# Reading the interface between a minibinder and DinI

The surface this binder covers on DinI, from Pasteurellaceae, is a largely nonpolar patch formed by helices, strands and the loops beside them, with charged side chains around it. The binder is a helical miniprotein of 93 residues.

Target sequence: MTATIDIRIANMQKMEENKFARMMEIVEQRVGEEFPQTIVRVRKSSSISDINVFGLGKEGKKTVAEFMESLFEEGSAFDELNDEYY

Starting binder sequence: MSEEEERDLILEEELYRIHRERYLRAARDPNSSLSRQIVRAVRRKSIADLIIAILLMGVDFKELIPSDVPDKVAGRVVQRIFDEAVEVVREAQ

Backbone model:
């Protein structure tokens, strides 16, 4: 029985589409590294972003959301999406 | 405008009115996760950071609203409130 993490991300800030696709790849990679025995799927949403977790117990969604916050606080996860400053 | 579109607009306005102040209060509170997330995104000029911040706000918002609210309605409410929250942060900078 394999746990599943399904993250839908809406491009609500109108990021350029190839950068948005890359951002979704980075999220999928980092979540997969943190939760290695899970099936991770990151998808574009047309409306609202959300996180759906199955098979990690009743605290599973909270745990994944807290990890997403930590990605944000590290500050380096998305550095490759920034334009080169120089 | 169809009856469905009118109902969606009424629902959107009601949800916006009910929930707006909670999130704007959070955005003004420098100790809240929302404030810290938006401040960091603005300082770094990072669209990716903004997308993560609004994602996390949307996750919280969906826990507060009825499950039968259409996603498109919820998304418009979250977008409107988040845009205001970003402006609160920018004006404070």
């Amino acid at each position: 029985m394999t746990a599943t993490i399904d993250i839908r991300i809406a491009n609500m800030q109108k990021m350029e589409e190839n950068k948005f696709a890359r951002m979704m790849e980075i999220v999928e990679q980092r979540v997969g590294e943190e939760f290695p025995q899970t099936i991770v799927r990151v998808r574009k949403s047309s409306s609202i972003s959300d996180i759906n977790v199955f098979g990690l117990g009743k605290e599973g969604k909270k745990t994944v959301a807290e990890f997403m916050e930590s990605l944000f606080e590290e500050g380096s996860a998305f550095d490759e999406l920034n334009d080169e400053y120089y | 405008m169809s009856e469905e579109e009118e109902r969606d607009l009424i629902l959107e306005e009601e949800l916006y009115r009910i929930h707006r102040e909670r999130y704007l209060r959070a955005a003004r509170d420098p100790n809240s996760s929302l404030s810290r997330q938006i401040v960091r995104a603005v300082r770094r000029k990072s669209i990716a950071d903004l997308i993560i911040a609004i994602l996390l706000m949307g996750v919280d918002f969906k826990e507060l609203i009825p499950s039968d609210v259409p996603d498109k309605v919820a998304g418009r409410v979250v977008q409107r409130i988040f845009d205001e929250a970003v402006e609160v942060v920018r004006e404070a900078q």

All structures and binding outcomes here are computed predictions, not measurements. Each trial makes one substitution in the reference, meaning the best design so far, and only a substitution that improves on it is carried forward.

## Helix 3 and the nonpolar patch

Trial 1 is L55W, replacing a helix 3 leucine that rests against target I9, S49 and I51. Introduced into this binder, it is predicted to be neutral for binding. The tryptophan keeps those partners, reaches target I7 and M68, and hydrogen bonds to the backbone of R8. The cost of fitting a large ring may offset the added contact.

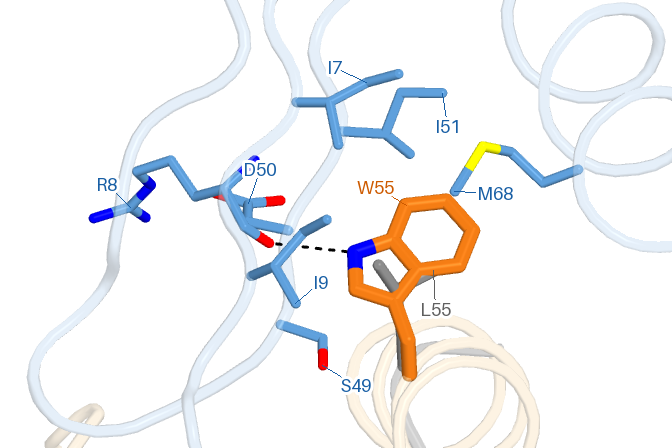
L55W beside target I7, I9 and M68, with the old side chain gray, the new one orange and target residues blue. Throughout, dashed lines are the polar contacts of just the one model drawn; some don't hold up in repeat predictions, and the text doesn't count them.

Trial 2, I51R, changes a binder isoleucine nestled among target Q13, M15, F20 and M23. Set against the reference, the variant's predicted binding is far inferior. Arginine hydrogen bonds to the target Q13 backbone but loses F20 and M23, while binder I47 and L50 lose touch with Q13. A charged group probably cannot settle into this greasy site.

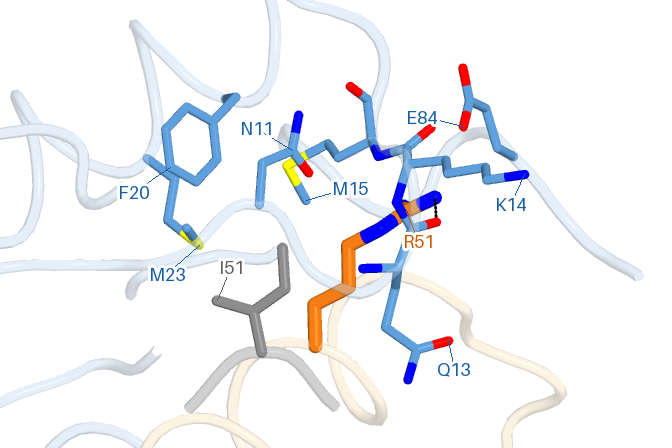
I51R with target Q13, M15, F20 and M23.

Trial 3 replaces the same isoleucine, in the same pocket, through I51F. In silico, this should lower affinity. The ring retains the old partners and adds target N11, but binder Q37 and D49 come away from target F72, and binder I52 trades target F78 for M68. Together with the arginine result, this suggests that the pocket selects for shape as well as nonpolar character.

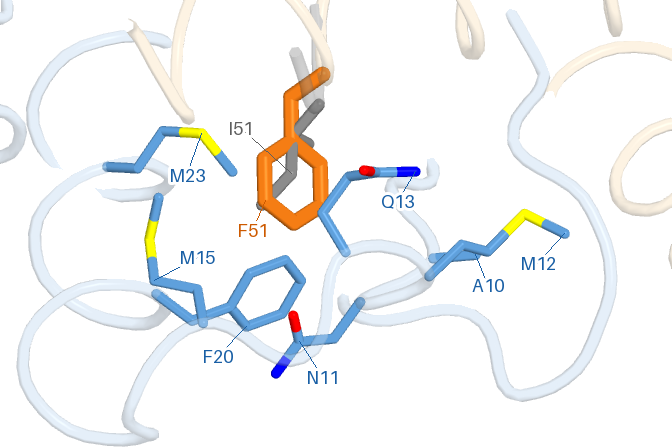
I51F with target N11, Q13, M15, F20 and M23.

## Helix 2 and the rim of the interface

Trial 4 is Q37Y, at a helix 2 glutamine lying against target F72. Predicted affinity afterward is unchanged. Tyrosine still touches F72 and adds a hydrogen bond to target E69, which may only replace bonds that both groups would make with water.

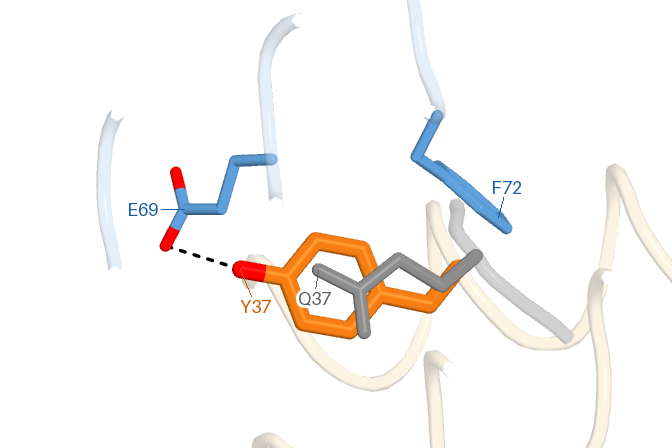
Q37Y near target E69 and F72.

Trial 5, R36K, alters the binder arginine that forms a salt bridge with target E73. In this binder, the change is modelled as neutral for binding. Lysine finds no lasting partner on the target, so the bridge appears to contribute little.

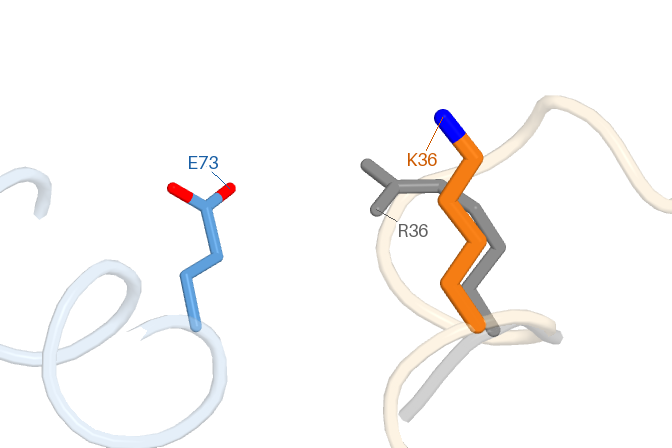
R36K shown with target E73.

Trial 6 is L56I, where the helix 3 leucine meets target A65 and E69. Compared with the reference, its computed binding is indistinguishable. Moving the branch point keeps A65 and gives up E69, apparently a dispensable contact.

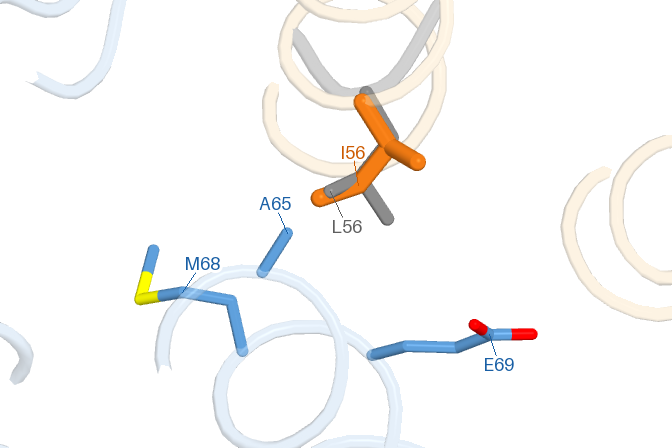
L56I alongside target A65, M68 and E69.

Trial 7, A74M, lengthens a helix 4 alanine that only grazes target I48. By prediction, it should not alter affinity. Methionine lies against I48, but binder K62 loses its contact with that residue, so one interaction may simply replace another.

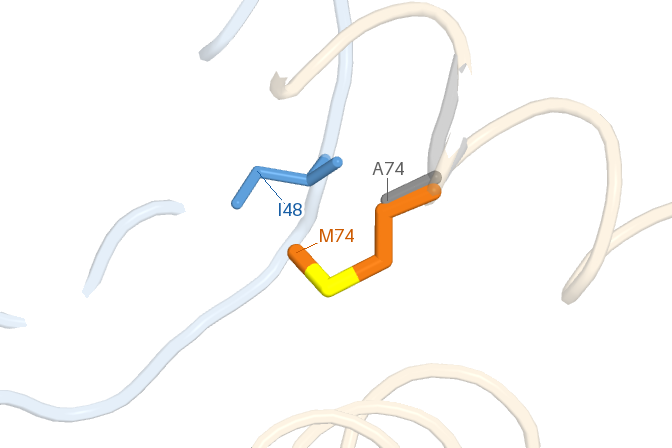
A74M next to target I48.

Trial 8 returns to the binder glutamine on target F72 with Q37V. Expected affinity stays about the same. Valine also touches F72, and since glutamine, tyrosine and valine fare alike, this position seems tolerant of both size and polarity.

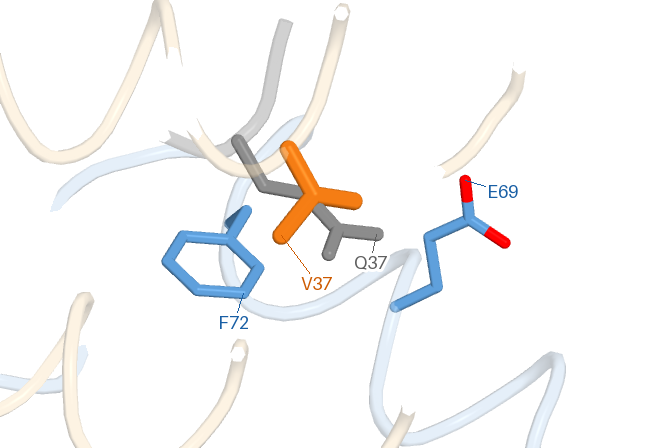
Q37V with target E69 and F72.

Trial 9 is D83Q, at a helix 4 aspartate that brushes target Q13. The substitution is predicted to be neutral for binding. Glutamine makes no persistent target contact, suggesting that neither the charge nor that faint touch matters much.

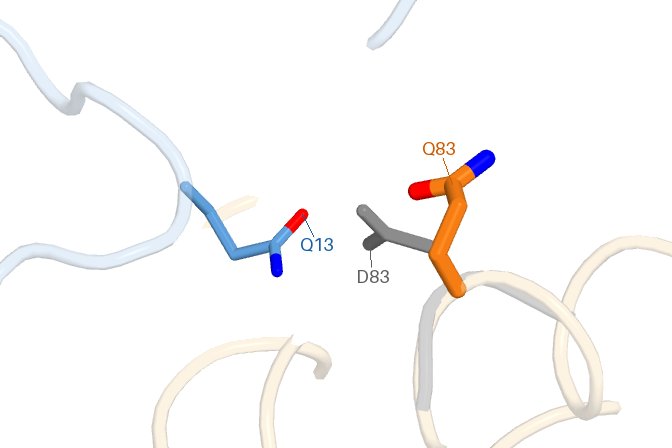
D83Q near target Q13.

Trial 10, I47V, trims a helix 3 isoleucine that contacts target Q13 and M15. In modelled binding, the variant cannot be told apart from the reference. Valine reaches both residues, which probably explains why the missing carbon is tolerated.

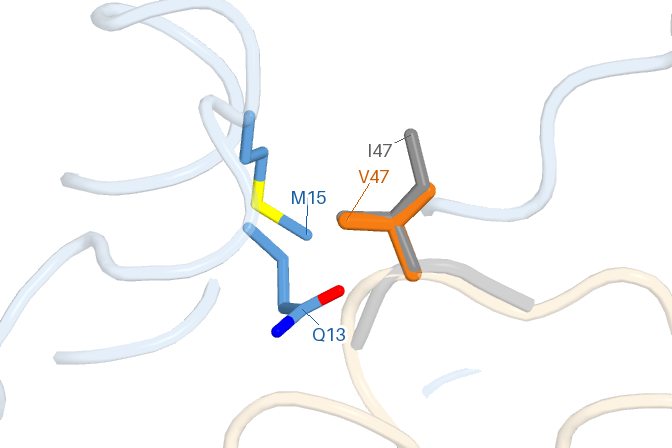
I47V beside target Q13 and M15.

Trial 11 is R40E, reversing the charge of a helix 2 arginine that leans on target F72. In silico, it should raise affinity, and the variant becomes the reference. The glutamate has no stable target contact here. The salt bridge from binder R36 to target E73 also disappears, as does the hydrogen bond from binder R44 to the target G75 backbone. These contacts do not explain the gain, though relief of repulsion among the helix's arginines is one possibility.

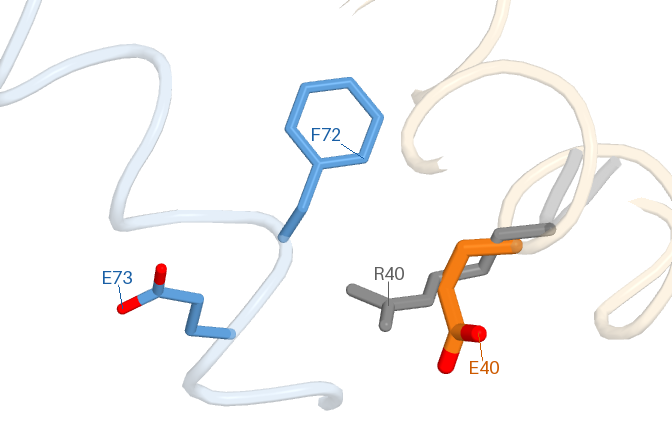
R40E with target F72 and E73.

## The target's strands and neighboring loops

Trial 12, L55Y, revisits the binder leucine against target I9, S49 and I51, now with R40E in place. Predicted affinity is greatly reduced. Tyrosine leaves I9 and reaches target M68 and F72, while binder A48 loses target M23 and F78. Size alone is an unlikely cause, since tryptophan is tolerated in the starting design. The ring's orientation or its hydroxyl may disturb the surrounding fit.

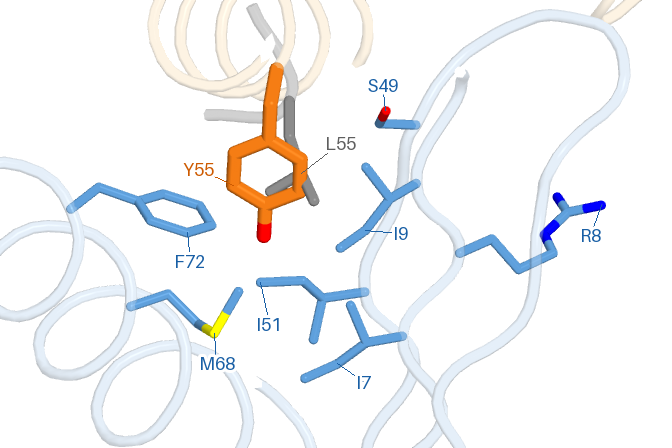
L55Y among target I9, S49, I51, M68 and F72.

Trial 13 is D83Y, at the binder aspartate just within reach of target Q13. Introduced here, it is a predicted setback for binding. Tyrosine gains a hydrogen bond to the backbone of target M12, so the contacts leave the loss unexplained.

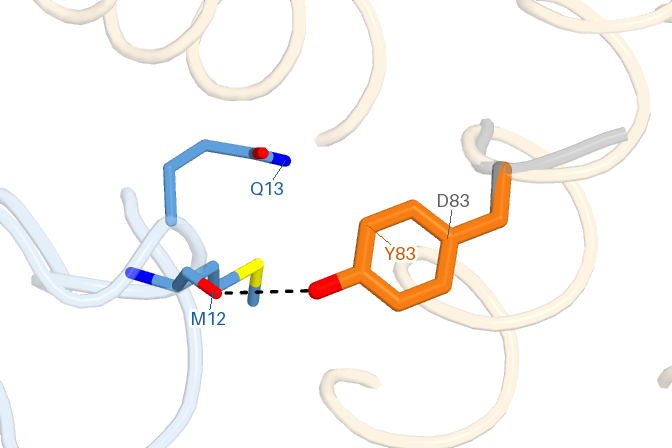
D83Y near target M12 and Q13.

Trial 14, G58S, adds a side chain to a helix 3 glycine that scarcely meets target I48. Against the reference, its computed binding is superior, and it is carried forward with R40E. Serine fits against target I48 and S49. It plausibly fills a small gap, and replacing glycine may also steady the helix.

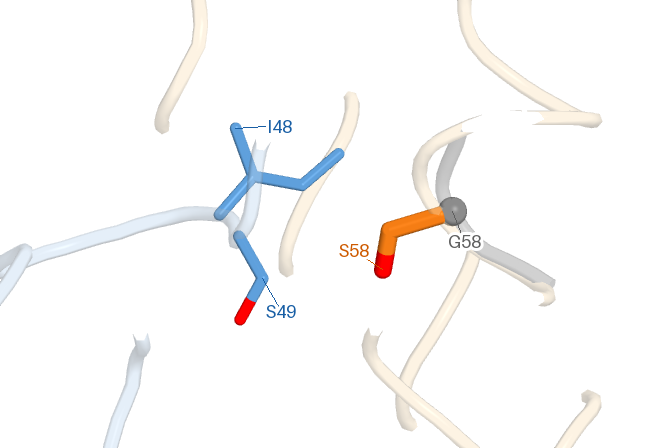
G58S beside target I48 and S49.

## Along helix 3 and its flanks

Trial 15 is D49G, removing a helix 3 aspartate that sits against target F72. The prediction is that affinity should rise, and the reference becomes R40E/D49G/G58S. Glycine hardly contacts F72, but binder E40 now rests on that ring, while binder Q37 leaves it and hydrogen bonds to target E69. Taking a carboxylate away from an aromatic surface may spare the cost of stripping its water and give helix 2 room to resettle.

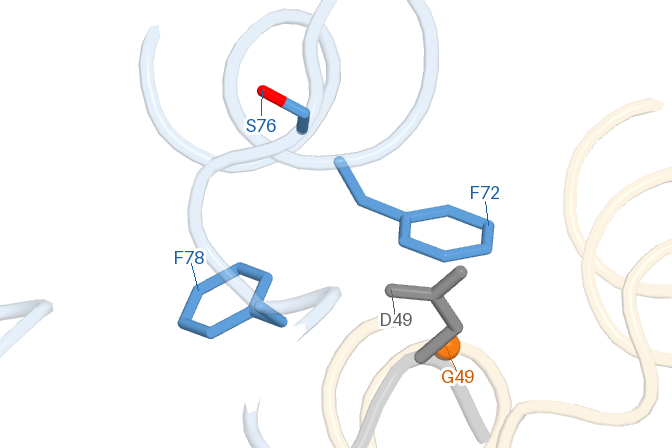
D49G with target F72, S76 and F78.

Trial 16, S58H, enlarges the binder serine lying against target I48 and S49. Expected affinity is reduced. Histidine reaches target M12 and hydrogen bonds to both the backbone and side chain of S49, yet the salt bridge between binder E63 and target K61 is lost. The space seems to suit something larger than glycine but smaller than a ring.

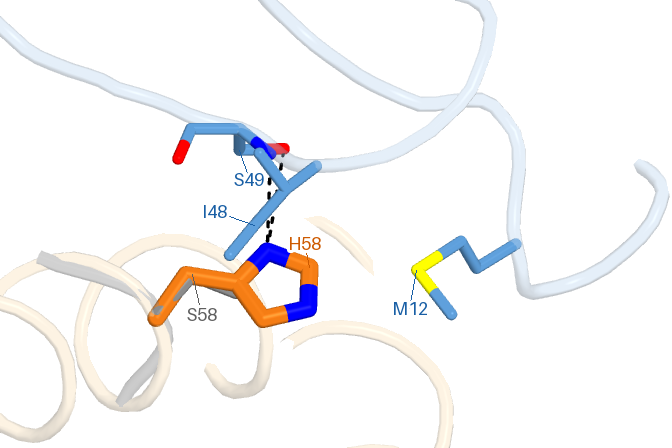
S58H with target M12, I48 and S49.

Trial 17 is A48Y, at a helix 3 alanine tucked against target M23 and F78. In this binder, it is modelled as a setback for binding. Tyrosine keeps both and adds target M15 and L81, but binder I52 loses M23. The ring may crowd a spot where alanine allows a close approach.

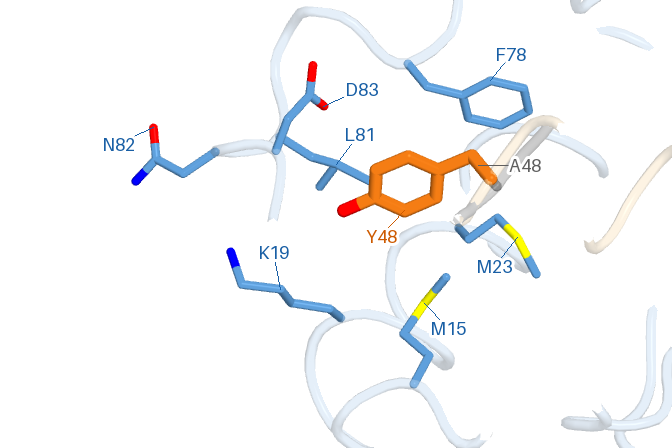
A48Y among target M15, M23, F78 and L81.

Trial 18, G75W, replaces a helix 4 glycine in glancing contact with target M12, S47 and I48. Next to the reference, its predicted binding is inferior. Tryptophan presses on all of them, while binder D71 loses its salt bridge to target R8 and binder Q37 its hydrogen bond to target E69. The bulk probably shifts how the binder sits.

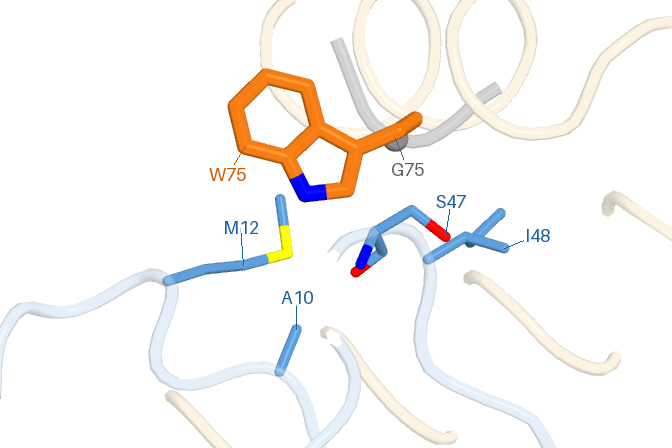
G75W beside target M12, S47 and I48.

Trial 19 is K45H, at a binder loop lysine that skims target N82 and E84. In silico, it should leave affinity about where it is. Histidine retains only a faint touch on N82, consistent with a position that contributes little.

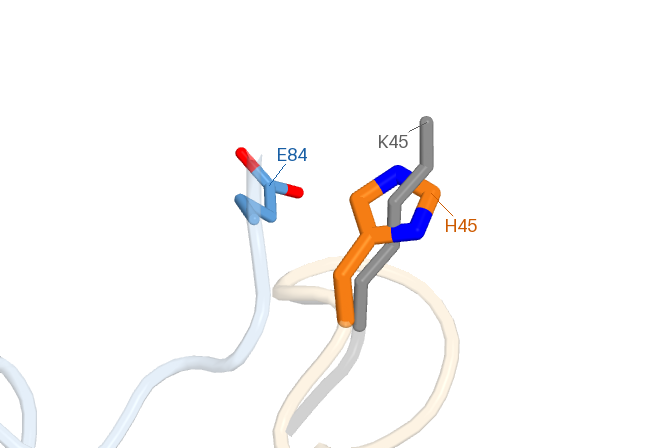
K45H near target E84.

## The whole interface

The best design overall is R40E/D49G/G58S, whose predicted binding is far better than that of the start. Its interface is modelled with confidence.

Final binder sequence: MSEEEERDLILEEELYRIHRERYLRAARDPNSSLSRQIVEAVRRKSIAGLIIAILLMSVDFKELIPSDVPDKVAGRVVQRIFDEAVEVVREAQ

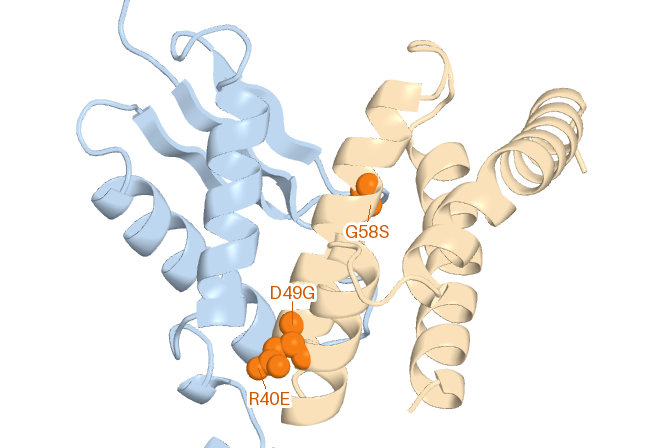
The final complex, with the target pale blue, the binder pale orange and the side chains that differ from the start as orange spheres.

## What DinI wants from a binder

The predictions favor a closely fitted, nonpolar face on binder helix 3. Position 51 does best with isoleucine against target M15, F20 and M23. Leucine suits position 55, against target I9 and I51, where tryptophan is tolerated but tyrosine is strongly disfavored. Small side chains are preferred nearby: alanine at binder 48, glycine over aspartate at 49, serine at 58 and glycine over tryptophan at 75.

On helix 2, the predictions favor glutamate over arginine at 40, beside target F72. The final model also has salt bridges from binder R36, R44, K62, E63 and D71 to target E69, D79, D50, K61 and R8, respectively, though their individual worth is not established. Binder positions 36, 37, 45, 47, 56 and 74 accept the substitutions tried without a predicted benefit.

The choices to avoid are arginine or phenylalanine at binder 51, tyrosine at 55 or 83, and bulky rings at 48, 58 or 75. On this surface, a larger side chain often adds contacts of its own while costing contacts elsewhere, so judge each substitution by the fit of the whole interface.